The target was an anti-sigma factor antagonist from Streptomycetaceae.

Target sequence: MDRQTADSTNRGRLQVTARTEGRSEVVTAAGELDHHTADLLRVPLDEALEQGRSRLVIDCSRLEFCDSTGLNVLLGARLKADAAGGGVHLAGMLPVVARVFEITGADAVFTVHESLEEALAD

Starting minibinder sequence: SSDEEEKEKFISKILDLIDIRYNSAMKFVGTIDSEYELEFVLDIAKFTRGQAEKILGKYSEELNERAKEAIKKLDELIKKAEERIEEVRRKKKQ

A model of the two together, with the target as the first chain:
Amino acid sequence: MDRQTADSTNRGRLQVTARTEGRSEVVTAAGELDHHTADLLRVPLDEALEQGRSRLVIDCSRLEFCDSTGLNVLLGARLKADAAGGGVHLAGMLPVVARVFEITGADAVFTVHESLEEALAD
Amino acid sequence: SSDEEEKEKFISKILDLIDIRYNSAMKFVGTIDSEYELEFVLDIAKFTRGQAEKILGKYSEELNERAKEAIKKLDELIKKAEERIEEVRRKKKQ
Repeated sequence: MDRQTADSTNRGRLQVTARTEGRSEVVTAAGELDHHTADLLRVPLDEALEQGRSRLVIDCSRLEFCDSTGLNVLLGARLKADAAGGGVHLAGMLPVVARVFEITGADAVFTVHESLEEALAD
Repeated sequence: SSDEEEKEKFISKILDLIDIRYNSAMKFVGTIDSEYELEFVLDIAKFTRGQAEKILGKYSEELNERAKEAIKKLDELIKKAEERIEEVRRKKKQ
């Protein structure tokens, strides 16, 4: 019971998975996106772009927190995707994350969808 | 070359996006009462200022002037966010 796991539990605070869906690369981010976890998202996005998959869809429906480092990962991916002729789509943002996107104007620079289904239909 | 033109177009787009985000953040910064949200605005403004700084002197004179203007705007936003944070902190102590 008395494991020393406080810092190790922070490493599991973000789960990222990726899959190809048609012409889109769907990357699901679940949990907390911050300076400790940001590379877990940045790496799969960079890998997709390097493979020529420039239409990125981020499923945010289970993204419970996003700090400024997390937002910068997404802004960086947007710039790289644009340079490759694609773009970044955000789907299903929860209210707490949507709020920080709104107050920084980030929601105006991404294509935002209410659901993953809508993002994939676009 | 077309590579040089593509770089200039890309940097121009970065500056356009910076301007959009500046305008939105300035709209909200005066009315936010959350220290967390104000610190978020401040952090993003500082990071964005750093992006504009990297453009200075590296591209056309037009882009250099746009980067200078973006830095001036972001400095205004940073100052406002810092003032708002101080106000919110002061109210919490009362």

All structures and effects described here were predicted by computation, and none was tested in an experiment.

The first candidate carried F10A and was predicted to be neutral. In binder helix 1, Phe10 had rested against target Ala83, while alanine kept no steady contact. That contact apparently contributed little, and the starting design remained the current lead.

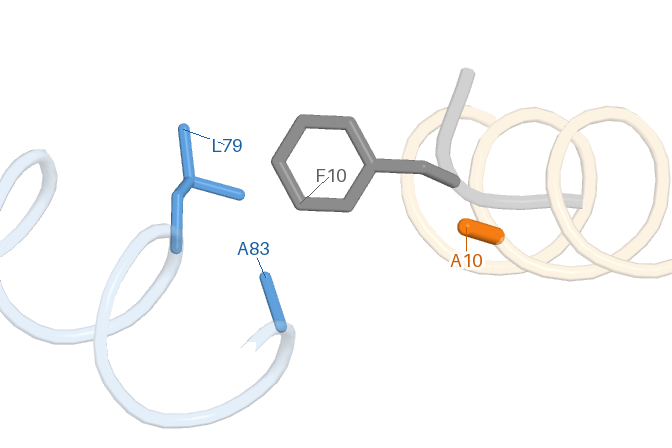
F10A, with the old side chain in gray, the new one in orange, and target Leu79 and Ala83 in blue. The close-ups each come from a single predicted structure, whose polar contacts are dashed; the text counts only contacts that most of the models share.

Pairing F10A with F40P was predicted to weaken binding. Phe40, in binder helix 2, had lain among target Asp67, Ser68, Leu71, Val100 and Thr104, of which proline reached only Val100. Since F10A alone had been neutral, the loss pointed to F40P, which removed a large ring and may also have strained the helix.

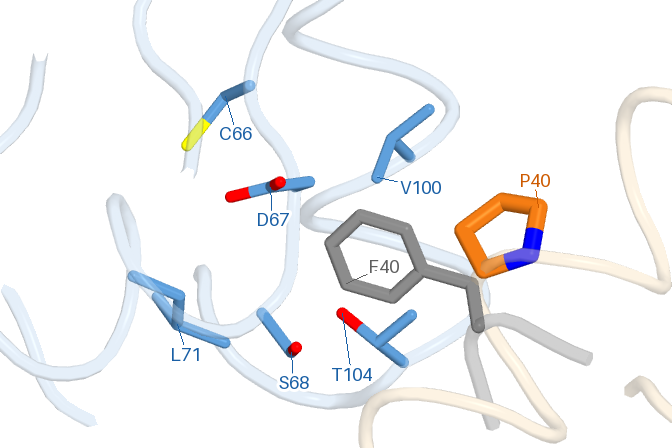
F40P with target Asp67, Ser68, Leu71, Val100 and Thr104.

F10Y came out level with the current lead in the prediction. Tyrosine kept the contact with target Ala83, added one with Asp82 and hydrogen-bonded to the backbone of Leu79. The extra contacts brought no evident benefit, and the mutation was not kept.

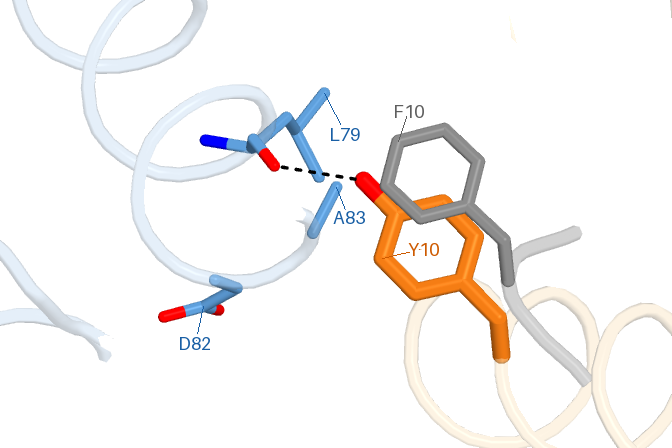
F10Y beside target Leu79, Asp82 and Ala83.

The next candidate combined K13D and Q51Y and was predicted to strengthen binding. In binder helix 2, Gln51 had only grazed target Leu79, whereas the longer tyrosine hydrogen-bonded to target Asn72. In helix 1, Lys13 had formed a salt bridge with target Asp82 but sat near the positive Arg78; aspartate gave up the bridge and exchanged that repulsion for one with Asp82. The contacts made Tyr51 the more plausible contributor, but neither mutation was tried alone. Both entered the current lead.

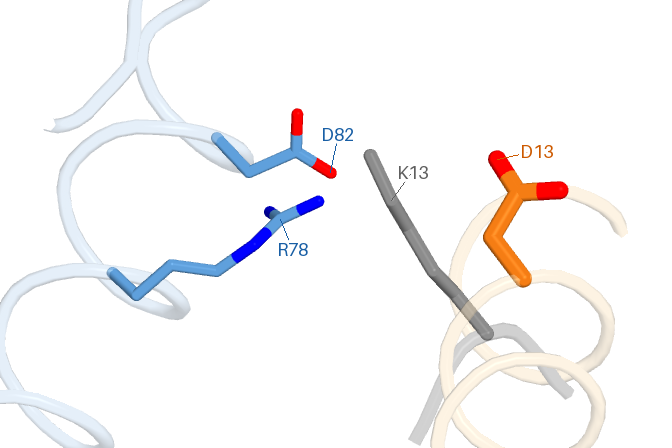
K13D near target Arg78 and Asp82.

R21F together with I32L came out ahead in the prediction. Arg21 in binder helix 1 had touched target Leu75, Gly105 and Val109. Phenylalanine settled against Thr104 instead, while binder Ile20 picked up target Gly105 and Val109, and binder Leu17 reached target Leu79. In the binder's loop, Leu32 met target Ile103 as isoleucine had. Removing a charge from a largely nonpolar patch may have helped, although the two effects were not separated. This candidate became the current lead.

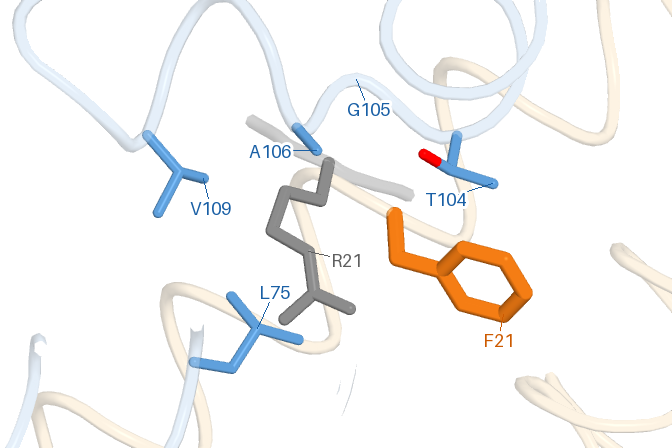
R21F with target Leu75, Thr104, Gly105, Ala106 and Val109.

A25I with F40V was predicted to be deleterious. Of the broad set of contacts made by binder Phe40, valine retained only target Ser68. In helix 1, Ile25 touched target Thr104, but the backbone hydrogen bond that Ala25 had made with target Ile103 was gone, as was the one from binder Ser24 to the same residue. Lost bulk at position 40, added bulk at position 25, or both could have been responsible.

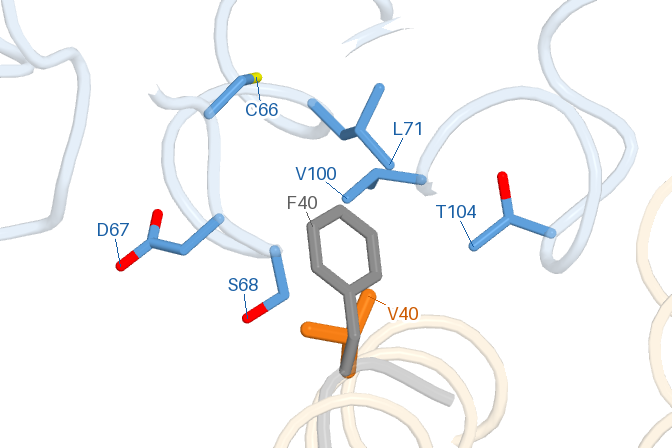
F40V with target Asp67, Ser68, Leu71, Val100 and Thr104.

A candidate carrying L17E and E37K came out behind in the prediction. Leu17 in binder helix 1 had nestled against target Leu79 and Val109, and glutamate traded those nonpolar contacts for a salt bridge with Arg78. In helix 2, Lys37 touched target Val100 and Ile103 but could not replace the salt bridge from Glu37 to target Arg99. The binder also shifted on the target. The new charge pair seemingly did not make up for what was lost.

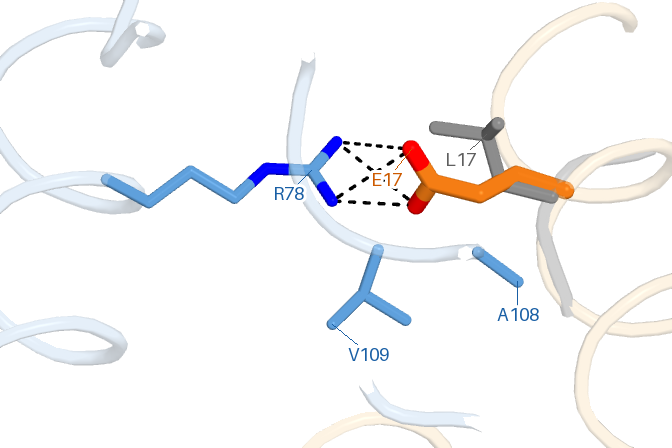
L17E with target Arg78, Ala108 and Val109, the old binder laid onto the new pose.

F28N was predicted to weaken binding greatly. The ring of Phe28, in binder helix 1, had covered target Glu102 and Ile103. Asparagine hydrogen-bonded to the Ile103 backbone, while binder Ala25 lost its own bond there. This single mutation suggested that a small polar group was a poor substitute for broad nonpolar cover at this site.

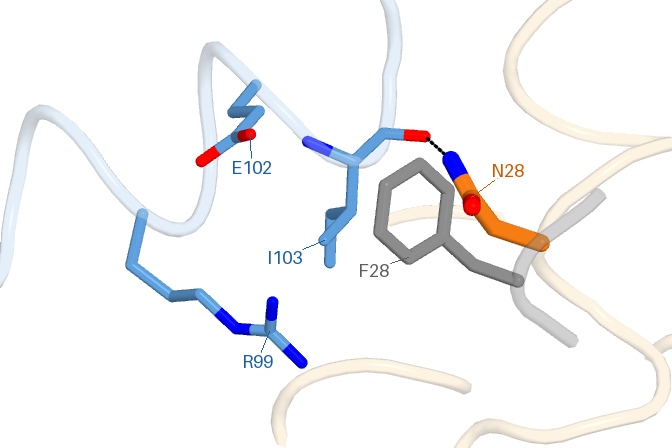
F28N beside target Arg99, Glu102 and Ile103.

With F40T, the design fell far behind in the prediction. Threonine only brushed target Ser68 and Val100, where phenylalanine had also engaged Asp67, Leu71 and Thor104. Short, polar and branched near the backbone, it probably could not fill the space that the ring had occupied.

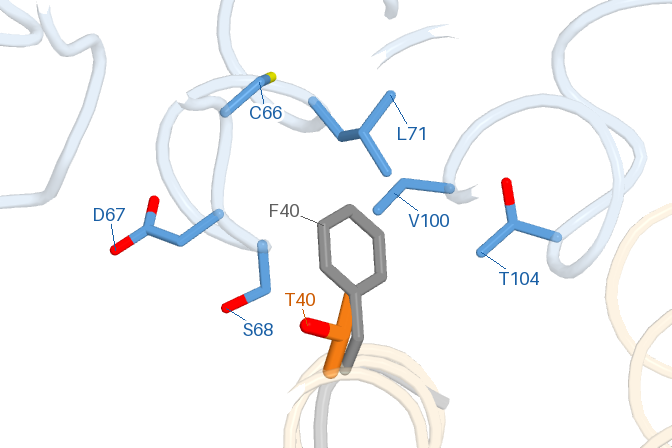
F40T amid target Asp67, Ser68, Leu71, Val100 and Thor104.

The combination of F28K and E37D was predicted to be strongly deleterious. Binder Lys28 still touched target Ile103 and hydrogen-bonded to the Glu102 backbone, but binder Ser24 lost its bond to that backbone. Binder Asp37 kept its charge and the Ile103 contact, yet made no salt bridge with target Arg99, perhaps because it was too short. Either mutation could have contributed.

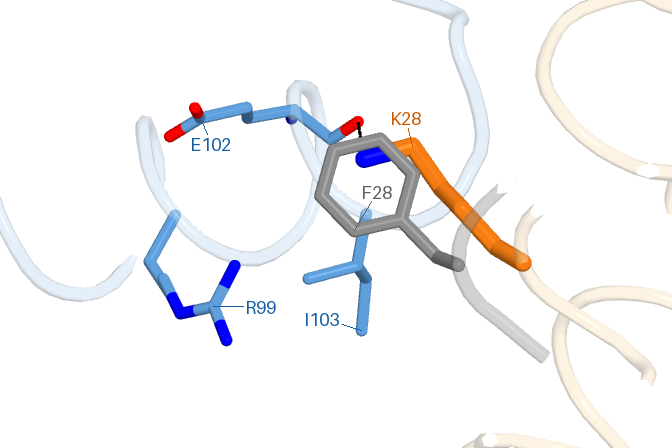
F28K with target Arg99, Glu102 and Ile103.

D43M and F47N, both in binder helix 2, were together predicted to weaken binding. Asp43 had hydrogen-bonded to target Ser68, and Phe47 had leaned on target Asn72. Each replacement made only glancing contact with the same partner, so the cost could not be assigned to one of them.

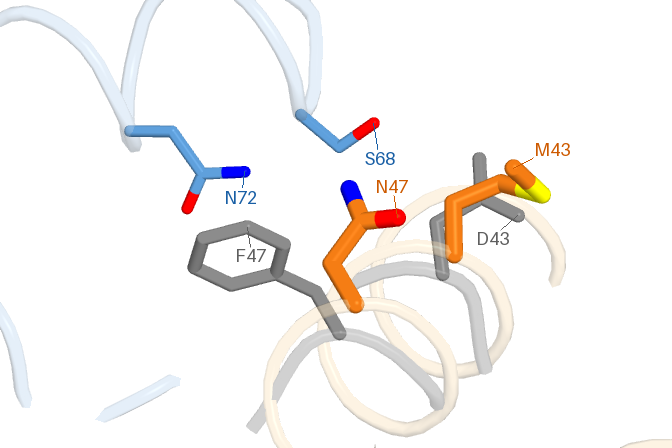
F47N and D43M with target Ser68 and Asn72.

F40S with F47M came out far behind in the prediction. Binder Met47 reached target Ser68 and Leu71 as well as Asn72, but Ser40 retained only target Val100, and binder Tyr36 lost its hydrogen bond to the backbone of target Cys66. The result matched the other replacements of Phe40, suggesting that extra contacts nearby could not stand in for the ring.

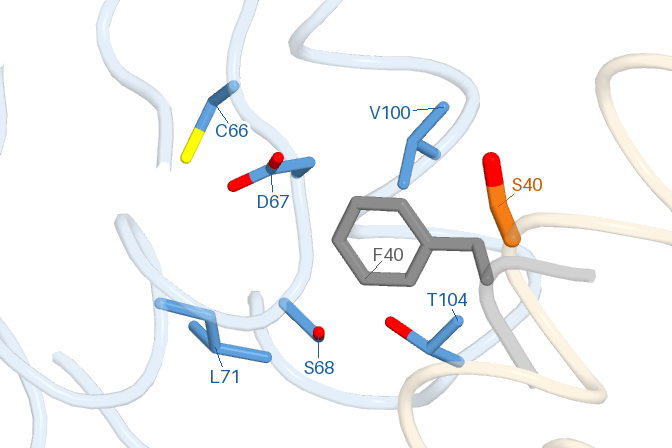
F40S with target Cys66, Asp67, Ser68, Leu71, Val100 and Thr104.

Another candidate joined L32Y to D43Q and was predicted to weaken binding sharply. Leu32 in the binder's loop had touched target Ile103, and binder Asp43 had hydrogen-bonded to target Ser68. The variant could not be placed reliably on the target, so there were no new contacts to explain the result.

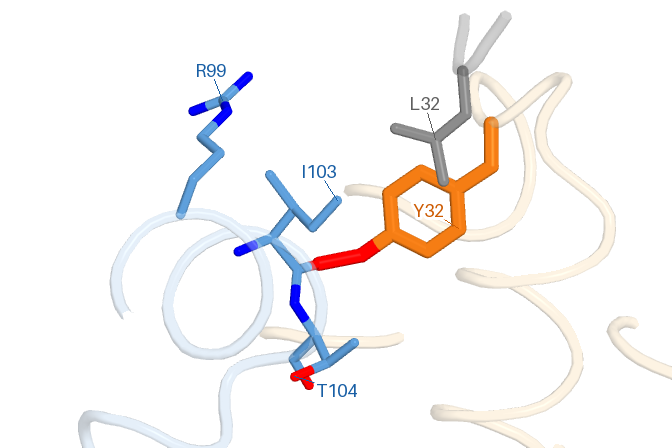
L32Y near target Arg99, Ile103 and Thr104.

I44Q was predicted to be beneficial. Ile44, in binder helix 2, had sat against target Ser68 and Leu71. Glutamine kept the Leu71 contact and added a hydrogen bond to Asn72, its aliphatic stem and amide tip plausibly suiting a spot where nonpolar and polar surfaces met. Elsewhere, binder Tyr36 gained target Val96, while binder Ile14 and Asp43 lost their respective interactions with target Leu79 and Ser68. The mutation was carried into the current lead.

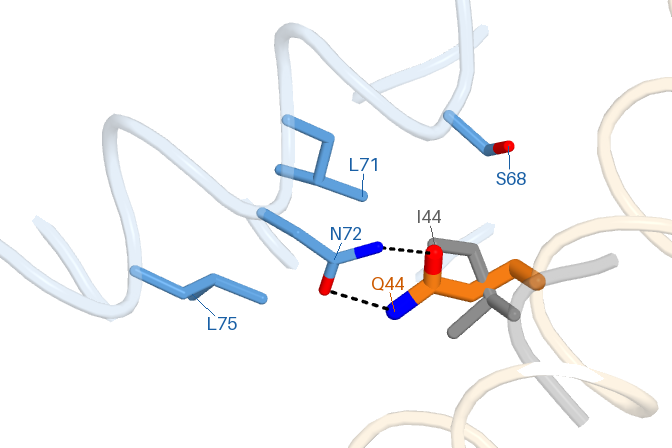
I44Q with target Ser68, Leu71, Asn72 and Leu75.

F21D was predicted to be highly deleterious. Binder Phe21 had rested on target Thr104, and with aspartate no dependable bound arrangement emerged. A short, charged side chain may have been costly to bury on this largely nonpolar surface, but no contacts were available to confirm that.

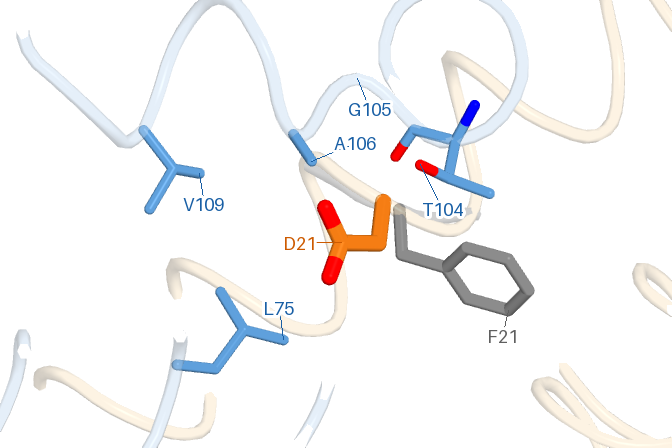
F21D laid onto the earlier design's pose, with target Leu75, Thr104, Gly105, Ala106 and Val109.

F10S left predicted binding essentially unchanged. In the current lead, Phe10 touched target Leu79, whereas serine found no lasting partner. As with alanine and tyrosine, the identity of this side chain seemed to matter little, and the mutation was not kept.

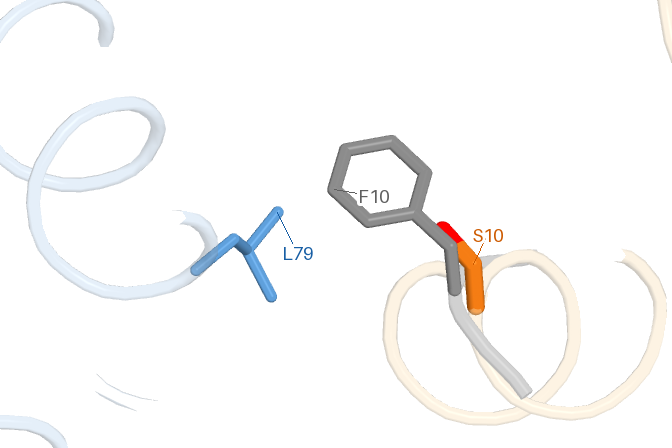
F10S beside target Leu79.

The best design of the series was the I44Q candidate, which also carried K13D, R21F, I32L and Q51Y. It came out far ahead of the starting design in the prediction, and its interface was modelled with confidence.

Final sequence: SSDEEEKEKFISDILDLIDIFYNSAMKFVGTLDSEYELEFVLDQAKFTRGYAEKILGKYSEELNERAKEAIKKLDELIKKAEERIEEVRRKKKQ

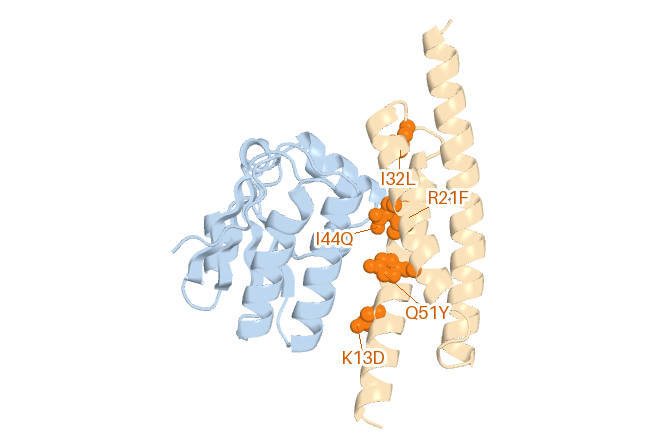
The whole final complex, with the target in pale blue, the binder in pale orange and the side chains that differ from the start as orange spheres.

Overall, the predictions favored large aromatic side chains around the target's stretch from Arg99 to Thr104. Single mutations gave the clearest support to binder Phe40, between target Leu71, Val100 and Thr104; to binder Phe28, over target Glu102 and Ile103; and to binder Phe21, against target Thr104. Aliphatic binder residues extended this surface, with Leu17 and Ile20 near target Val109 and Leu32 on target Ile103, although their separate contributions were not isolated.

Among polar groups, the predictions favored glutamine over isoleucine at binder position 44, where it reached target Asn72. The best design also retained the salt bridge from binder Glu37 to target Arg99, and hydrogen bonds to the target backbone from binder Ser24, Ala25 and Tyr36. Binder position 10 tolerated both small and aromatic residues, and Asp13 and Tyr51 were not among the final contacts. The changes to avoid, by these predictions, were above all small or polar replacements at binder positions 21, 28 and 40. Paired mutations also cautioned, less conclusively, against a charge at 17, added bulk at 25 or 32, and shortening the glutamate at 37 or reversing its charge.